Engineer: The target is a JAB domain-containing protein from Pseudomonadota, possibly just one domain of it: MKVEFTQPLRARMRQALAKARRREIGGILMAEQVEAGHFRLADFTIDEVTGSAAHFVRSVEHHHRALDRFYEETASDFVRFNYLGEWHSHPNHLPIPSSTDLASMQDLVEGERDIPFAMLLIVRTAWWRRLLLSATLFQRGAPPEPIEIIDGAKGNQT

The starting design is a 63-residue minibinder: MSREAYKRIKAELRRQLEALGVSEEDILWRLIALAVAYPMGSSEEEVAEAARIIVRQVKERLQ

What does the site look like?

Analyst: Every structure and binding outcome here comes from computation, not experiment. The binder's second helix lays Trp29, Ile32, Ala33 and Val36 across a largely hydrophobic surface that includes target Tyr71, Phe78, Tyr83, Pro116 and Phe117. Lys10, on the binder's first helix, forms a salt bridge with target Asp114, and Gln57, on its third, hydrogen-bonds to target Ser76.

Engineer: Any binding benefit from swapping the binder's Ala33 to Leu and Ala37 to Gly?

Analyst: None. The pair is a predicted liability. Binder Ala33 rests against target Tyr71 and Phe78, while Ala37 grazes target His64. The candidate has no reliable placement. Leucine may crowd the rings, or glycine may loosen the helix.

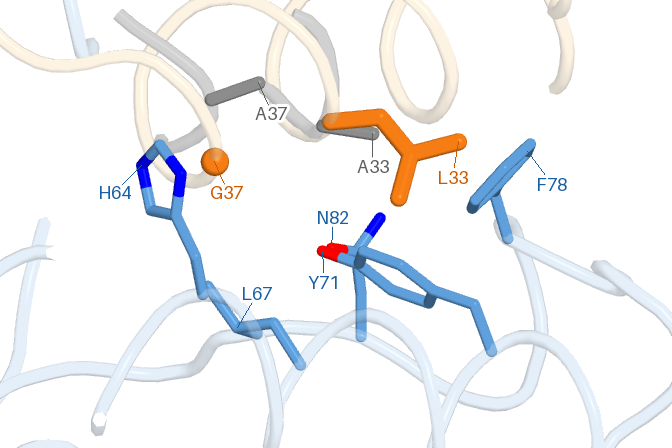
Ala33 to Leu and Ala37 to Gly, overlaid on the earlier pose near target His64, Tyr71 and Phe78, with old side chains gray, new ones orange and target residues blue. Here and below, any dashes link polar atoms that lie close in one sampled model; the text goes by what most predictions agree on, which may be fewer bonds.

Engineer: What is the binding consequence of Tyr6 to Phe with Ala33 to Gln?

Analyst: Decline, predicted to be large. Tyr6, on the binder's first helix, only brushes target Glu112 and Arg113. Glutamine may be too long and polar for alanine's place beside target Phe78, but no dependable pose emerges, and either swap could contribute.

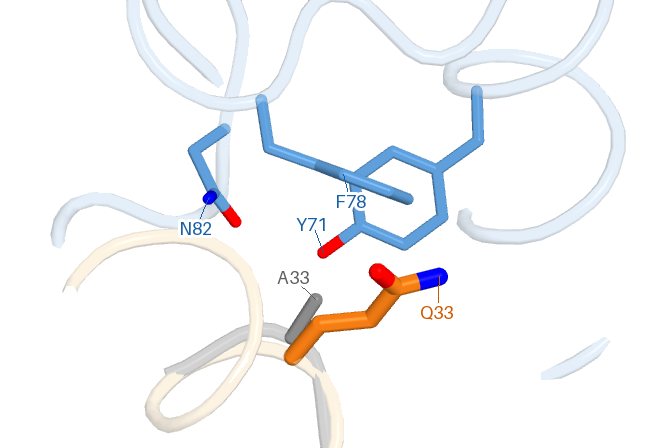
Ala33 to Gln, overlaid on the earlier pose beside target Tyr71, Phe78 and Asn82.

Engineer: What do Arg30 to Tyr and Met40 to Pro do to the strength of the complex?

Analyst: They strengthen it in the prediction, and both carry forward into the best design so far. Binder Arg30 lies against target Phe78, and tyrosine reaches target Val79 too, plausibly a better match for that greasy loop. Binder Met40 has no stable contact, whereas proline skims target Arg58 and Arg113. Nearby packing rearranges, and binder Gln57 loses its hydrogen bond to target Ser76. Neither swap can claim sole credit.

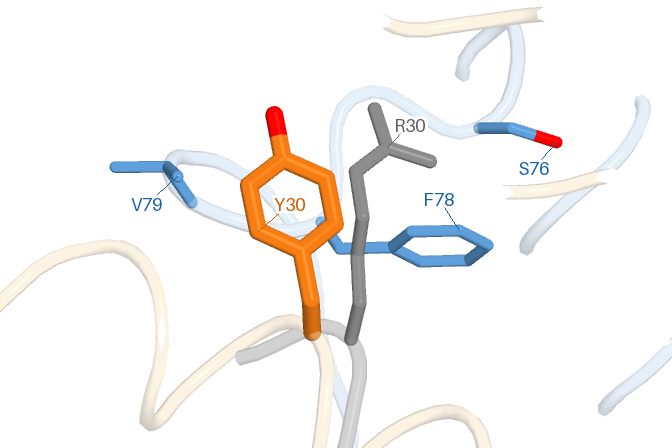
Arg30 to Tyr, with target Ser76, Phe78 and Val79.

Engineer: Does binding benefit from Ala33 to Glu?

Analyst: No, it's a severe predicted liability. Binder Ala33 sits against target Phe78, and the candidate cannot be placed with confidence. Pushing a larger, charged group against that ring probably costs both room and hydration.

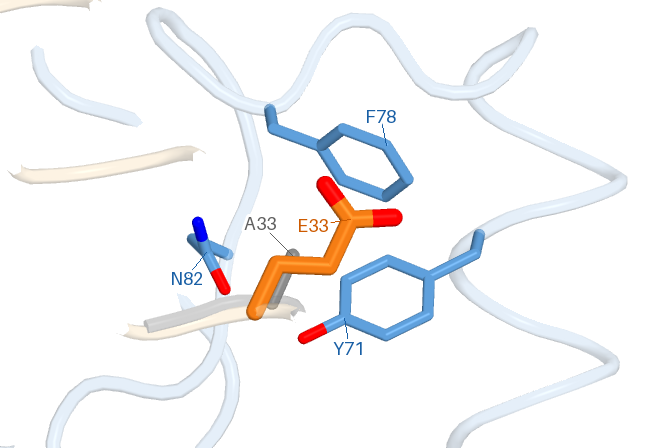
Ala33 to Glu, overlaid on the earlier pose near target Tyr71, Phe78 and Asn82.

Engineer: Give me a verdict on Asp26 to Met with Arg61 to Tyr.

Analyst: Decline, a steep one in computed binding. Binder Asp26 touches target Val79, and Arg61, on the binder's third helix, hydrogen-bonds to the backbone of target Ala75 and Ser76. Both swaps may disturb the hold on that loop, though there is no trustworthy pose to show how.

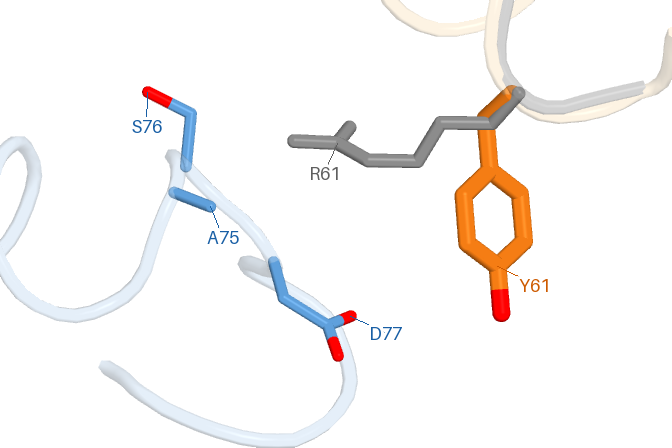
Arg61 to Tyr, overlaid on the earlier pose by target Ala75, Ser76 and Asp77.

Engineer: How do Trp29 to Tyr and Arg61 to Leu affect the complex's strength?

Analyst: They are predicted to weaken it greatly, leaving the placement uncertain. Binder Trp29 nestles among target Gln33, Phe39, Val79, Asn82 and Phe117. A smaller ring may underfill that space, and leucine's side chain cannot replace arginine's hydrogen bonds.

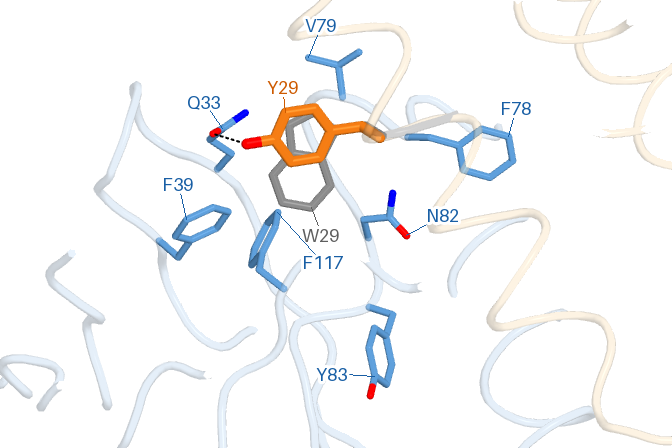
Trp29 to Tyr, among target Gln33, Phe39, Asn82 and Phe117.

Engineer: Any benefit from Asp26 to Phe?

Analyst: None. Predicted binding is far worse, with no convincing pose. A hydrophobic ring might seem a good partner for target Val79, so aspartate's contact there doesn't explain the result.

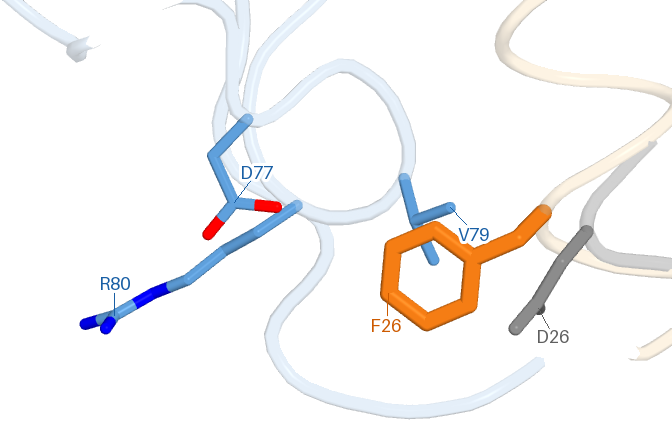
Asp26 to Phe, overlaid on the earlier pose near target Asp77, Val79 and Arg80.

Engineer: Describe the effect of Ser43 to Thr.

Analyst: None. Predicted binding is about the same, and serine stays. This binder loop position makes no lasting contact with the target in either form.

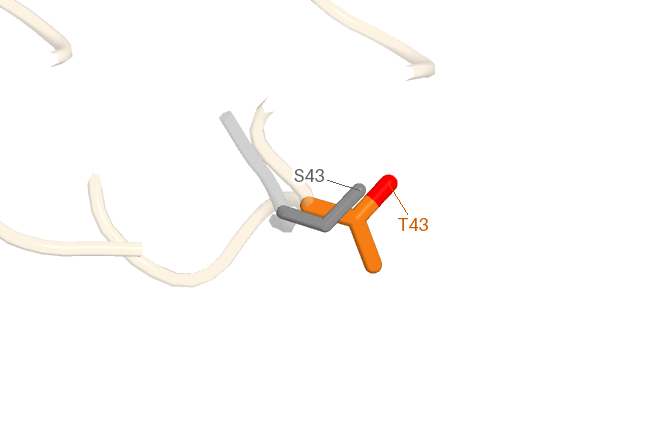
Ser43 to Thr, with no target residue near enough to draw.

Engineer: What do Trp29 to Thr and Val36 to Trp do to the complex?

Analyst: They weaken it sharply in the prediction, and no reliable pose remains. Threonine probably gives up much of binder Trp29's broad packing. Binder Val36 already fits against target Leu67, Tyr71 and Tyr83, where tryptophan may be too bulky. The effects can't be separated.

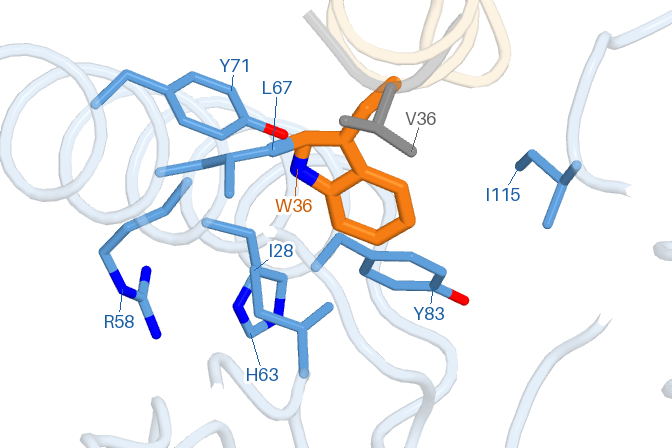
Val36 to Trp, with target Leu67, Tyr71, Tyr83 and Ile115.

Engineer: Is there a binding gain from Asp26 to Trp with Ile32 to Ser?

Analyst: No, a major predicted loss, with the binder's position unresolved. Binder Ile32 lies against target Tyr83, Pro116 and Phe117, a surface that small, polar serine would likely cover poorly. Replacing the aspartate beside target Val79 may also hurt.

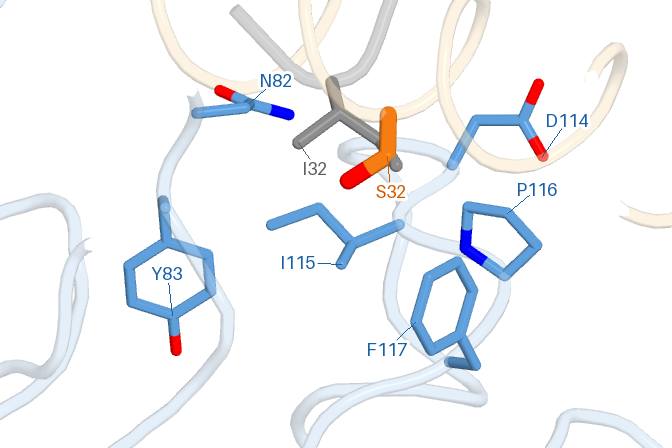
Ile32 to Ser, with target Tyr83, Pro116 and Phe117.

Engineer: A verdict on Asp26 to Met on its own?

Analyst: Decline, predicted to be large even with binder Arg61 intact. No credible pose shows what becomes of the contact with target Val79. Every hydrophobic replacement has fared badly, so perhaps aspartate's charge matters, or it stabilizes the beginning of the binder's second helix.

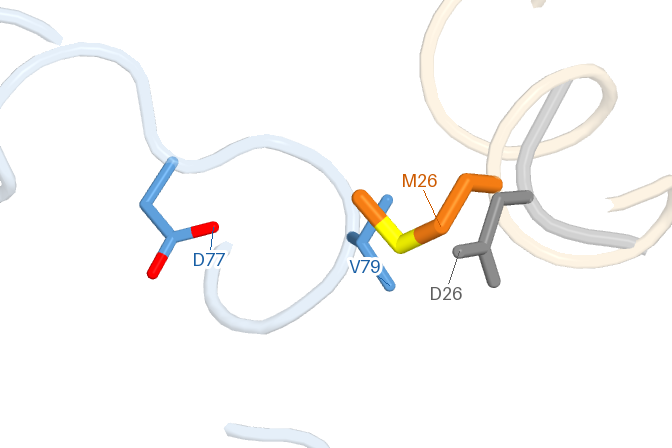
Asp26 to Met, overlaid on the earlier pose beside target Asp77 and Val79.

Engineer: What happens to the complex's strength with Ile32 to Trp and Arg61 to Tyr?

Analyst: Its computed strength falls a long way, and the docking is uncertain. Tryptophan may overfill isoleucine's place by target Tyr83 and Pro116, while tyrosine may miss arginine's hydrogen bonds to the target backbone. Either could be responsible.

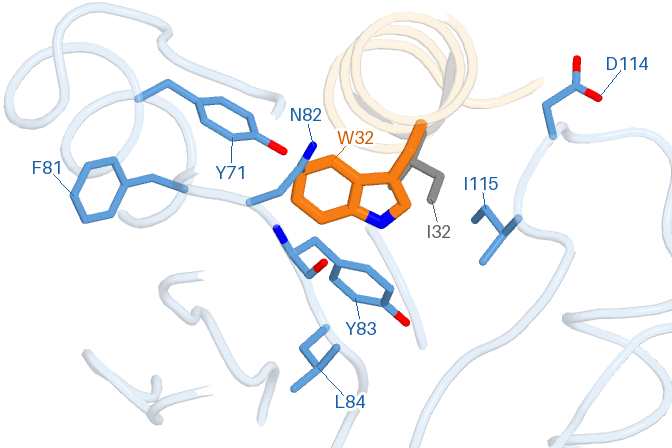
Ile32 to Trp, overlaid on the earlier pose among target Asn82, Tyr83 and Ile115.

Engineer: Any benefit from Tyr30 to Trp together with Ala33 to Glu?

Analyst: None. They are a heavy predicted liability, with no settled pose. Both original residues touch target Phe78, and the tyrosine also meets target Val79. Glutamate alone already does severe damage, so this says little about tryptophan.

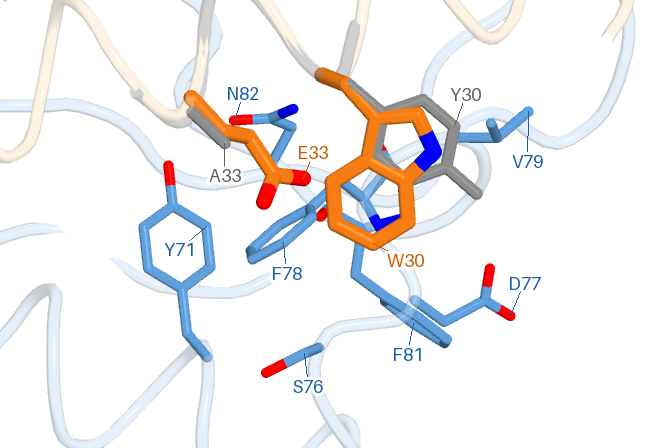
Ala33 to Glu and Tyr30 to Trp, overlaid on the earlier pose near target Tyr71, Phe78 and Val79.

Engineer: Sum up Ala37 to Ile with Arg61 to Leu.

Analyst: Decline, in predicted binding. Binder Ile37 keeps alanine's backbone hydrogen bond to target His64 and adds packing against target Tyr71. However, binder Leu61 loses the bonds to target Ala75 and Ser76, and binder Arg3 stops packing against target Glu112. Those losses may outweigh the gain.

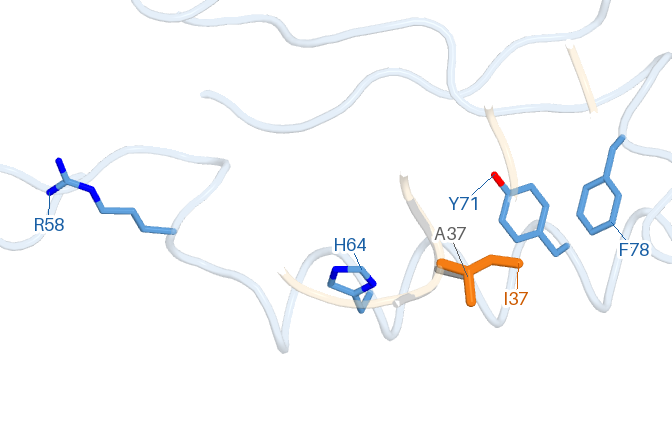
Ala37 to Ile, with target His64, Tyr71 and Phe78.

Engineer: What do Lys10 to Gln and Pro39 to Ile do to the strength of the complex?

Analyst: They are expected to weaken it. Binder Ile39 retains proline's contact with target His64 and reaches target Val60. But neutral glutamine gives up the salt bridge to target Asp114, and binder Ala37 loses its hydrogen bond to target His64. Added packing here and elsewhere apparently doesn't compensate.

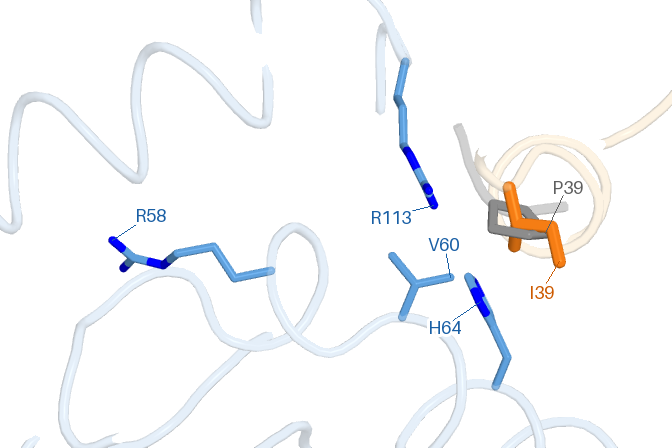
Pro39 to Ile, with target Val60, His64 and Arg113.

Engineer: Does binding gain anything from Glu25 to Asp with Arg61 to Lys?

Analyst: No predicted benefit, no harm, and neither swap is kept. Binder Glu25 only grazes target Ala36, so shortening it loses little. Lysine trades arginine's hydrogen bonds for a salt bridge with target Asp77, suggesting that either positive residue suits this loop.

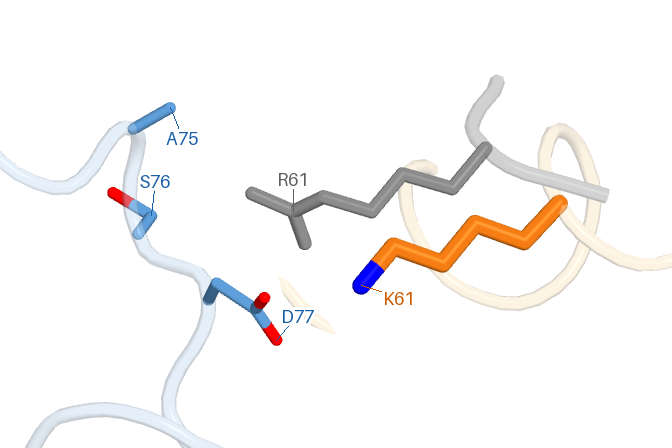
Arg61 to Lys, with target Ala75, Ser76 and Asp77.

Engineer: And the consequence of Pro39 to Ala?

Analyst: Improvement, predicted to be large, making this the best design so far. Proline presses against target His64, whereas alanine only brushes it and target Arg113. The pose shifts, and binder Tyr6 gains packing and a hydrogen bond with target Asp114. There are apparent costs: binder Asp26 and Trp29 lose packing with target Val79, binder Tyr30 leaves target Phe78, and binder Lys10 nears the like charge of target Arg140. Removing a rigid proline may let the helix settle better, but the contacts alone don't explain so large a gain.

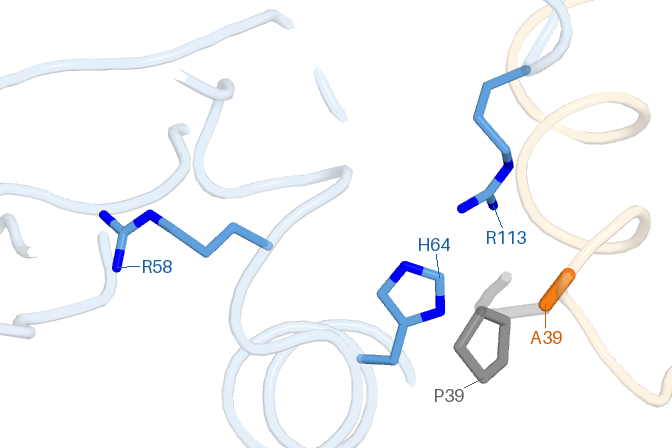
Pro39 to Ala, with target Arg58, His64 and Arg113.

Engineer: What do Ala39 to Asn and Pro40 to Lys do to the complex?

Analyst: They strengthen it in the prediction, and both are kept. The old residues make only glancing contact. Binder Asn39 rests against target Phe56 and Arg113, hydrogen-bonding to that arginine's backbone and side chain. Binder Lys40 lies along target His64 and forms a salt bridge with target Asp68. Together these polar matches seem to outweigh the loss of binder Tyr38's backbone hydrogen bond to target Arg113.

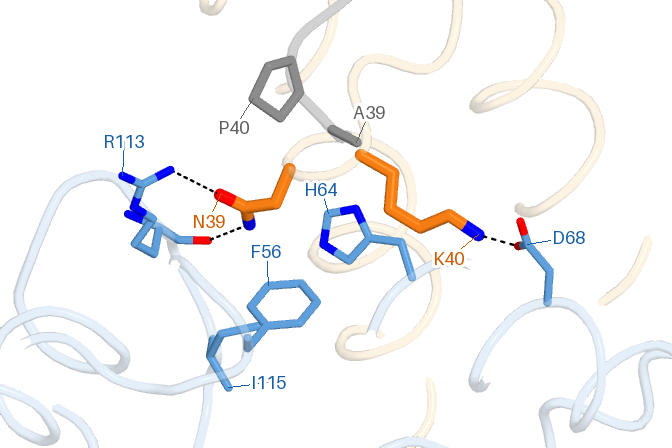
Ala39 to Asn and Pro40 to Lys, with target Phe56, His64, Asp68 and Arg113.

Engineer: Which design is best overall?

Analyst: That last candidate: MSREAYKRIKAELRRQLEALGVSEEDILWYLIALAVAYNKGSSEEEVAEAARIIVRQVKERLQ

It differs from the start by Arg30 to Tyr, Pro39 to Asn and Met40 to Lys. Its predicted binding is far better, and its interface is modelled with confidence.

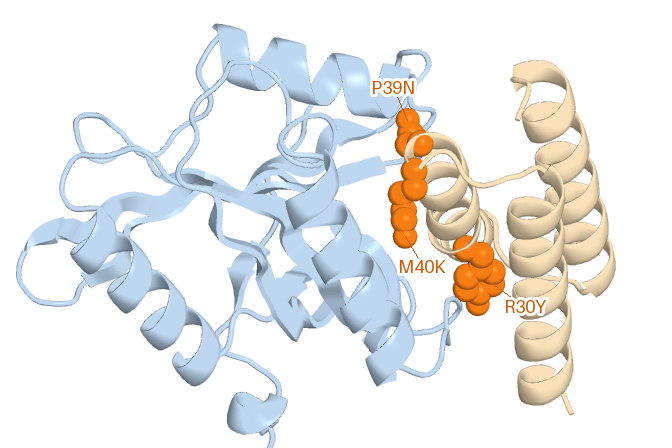
The whole final complex, with the target pale blue, the binder pale orange and side chains that differ from the start as orange spheres.

Engineer: So what does this target want from a binder?

Analyst: The predictions favor a closely fitted hydrophobic face on the binder's second helix. That means a large aromatic Trp29 against target Phe39 and Phe117, medium-sized Ile32 and Val36 around target Tyr83, a small Ala33 against target Phe78, and Tyr30 beside target Val79. Of these positions, only 33 is tested alone, so the other preferences are less certain.

Around that face, they favor polar partners: binder Tyr6 and Lys10 for target Asp114, binder Asn39 for target Arg113, and binder Lys40 for target Asp68. On the binder's third helix, Gln57 hydrogen-bonds to the backbone of the target's Phe78 loop, Ile53 and Ile54 cover that ring, and position 61 appears to accept arginine or lysine.

In the binder, they disfavor hydrophobic replacements for Asp26, bulk or negative charge at 33, and proline at 39. More tentatively, they argue against shrinking Trp29, greatly resizing Ile32, enlarging Val36, or removing the positive charge at 10 or 61.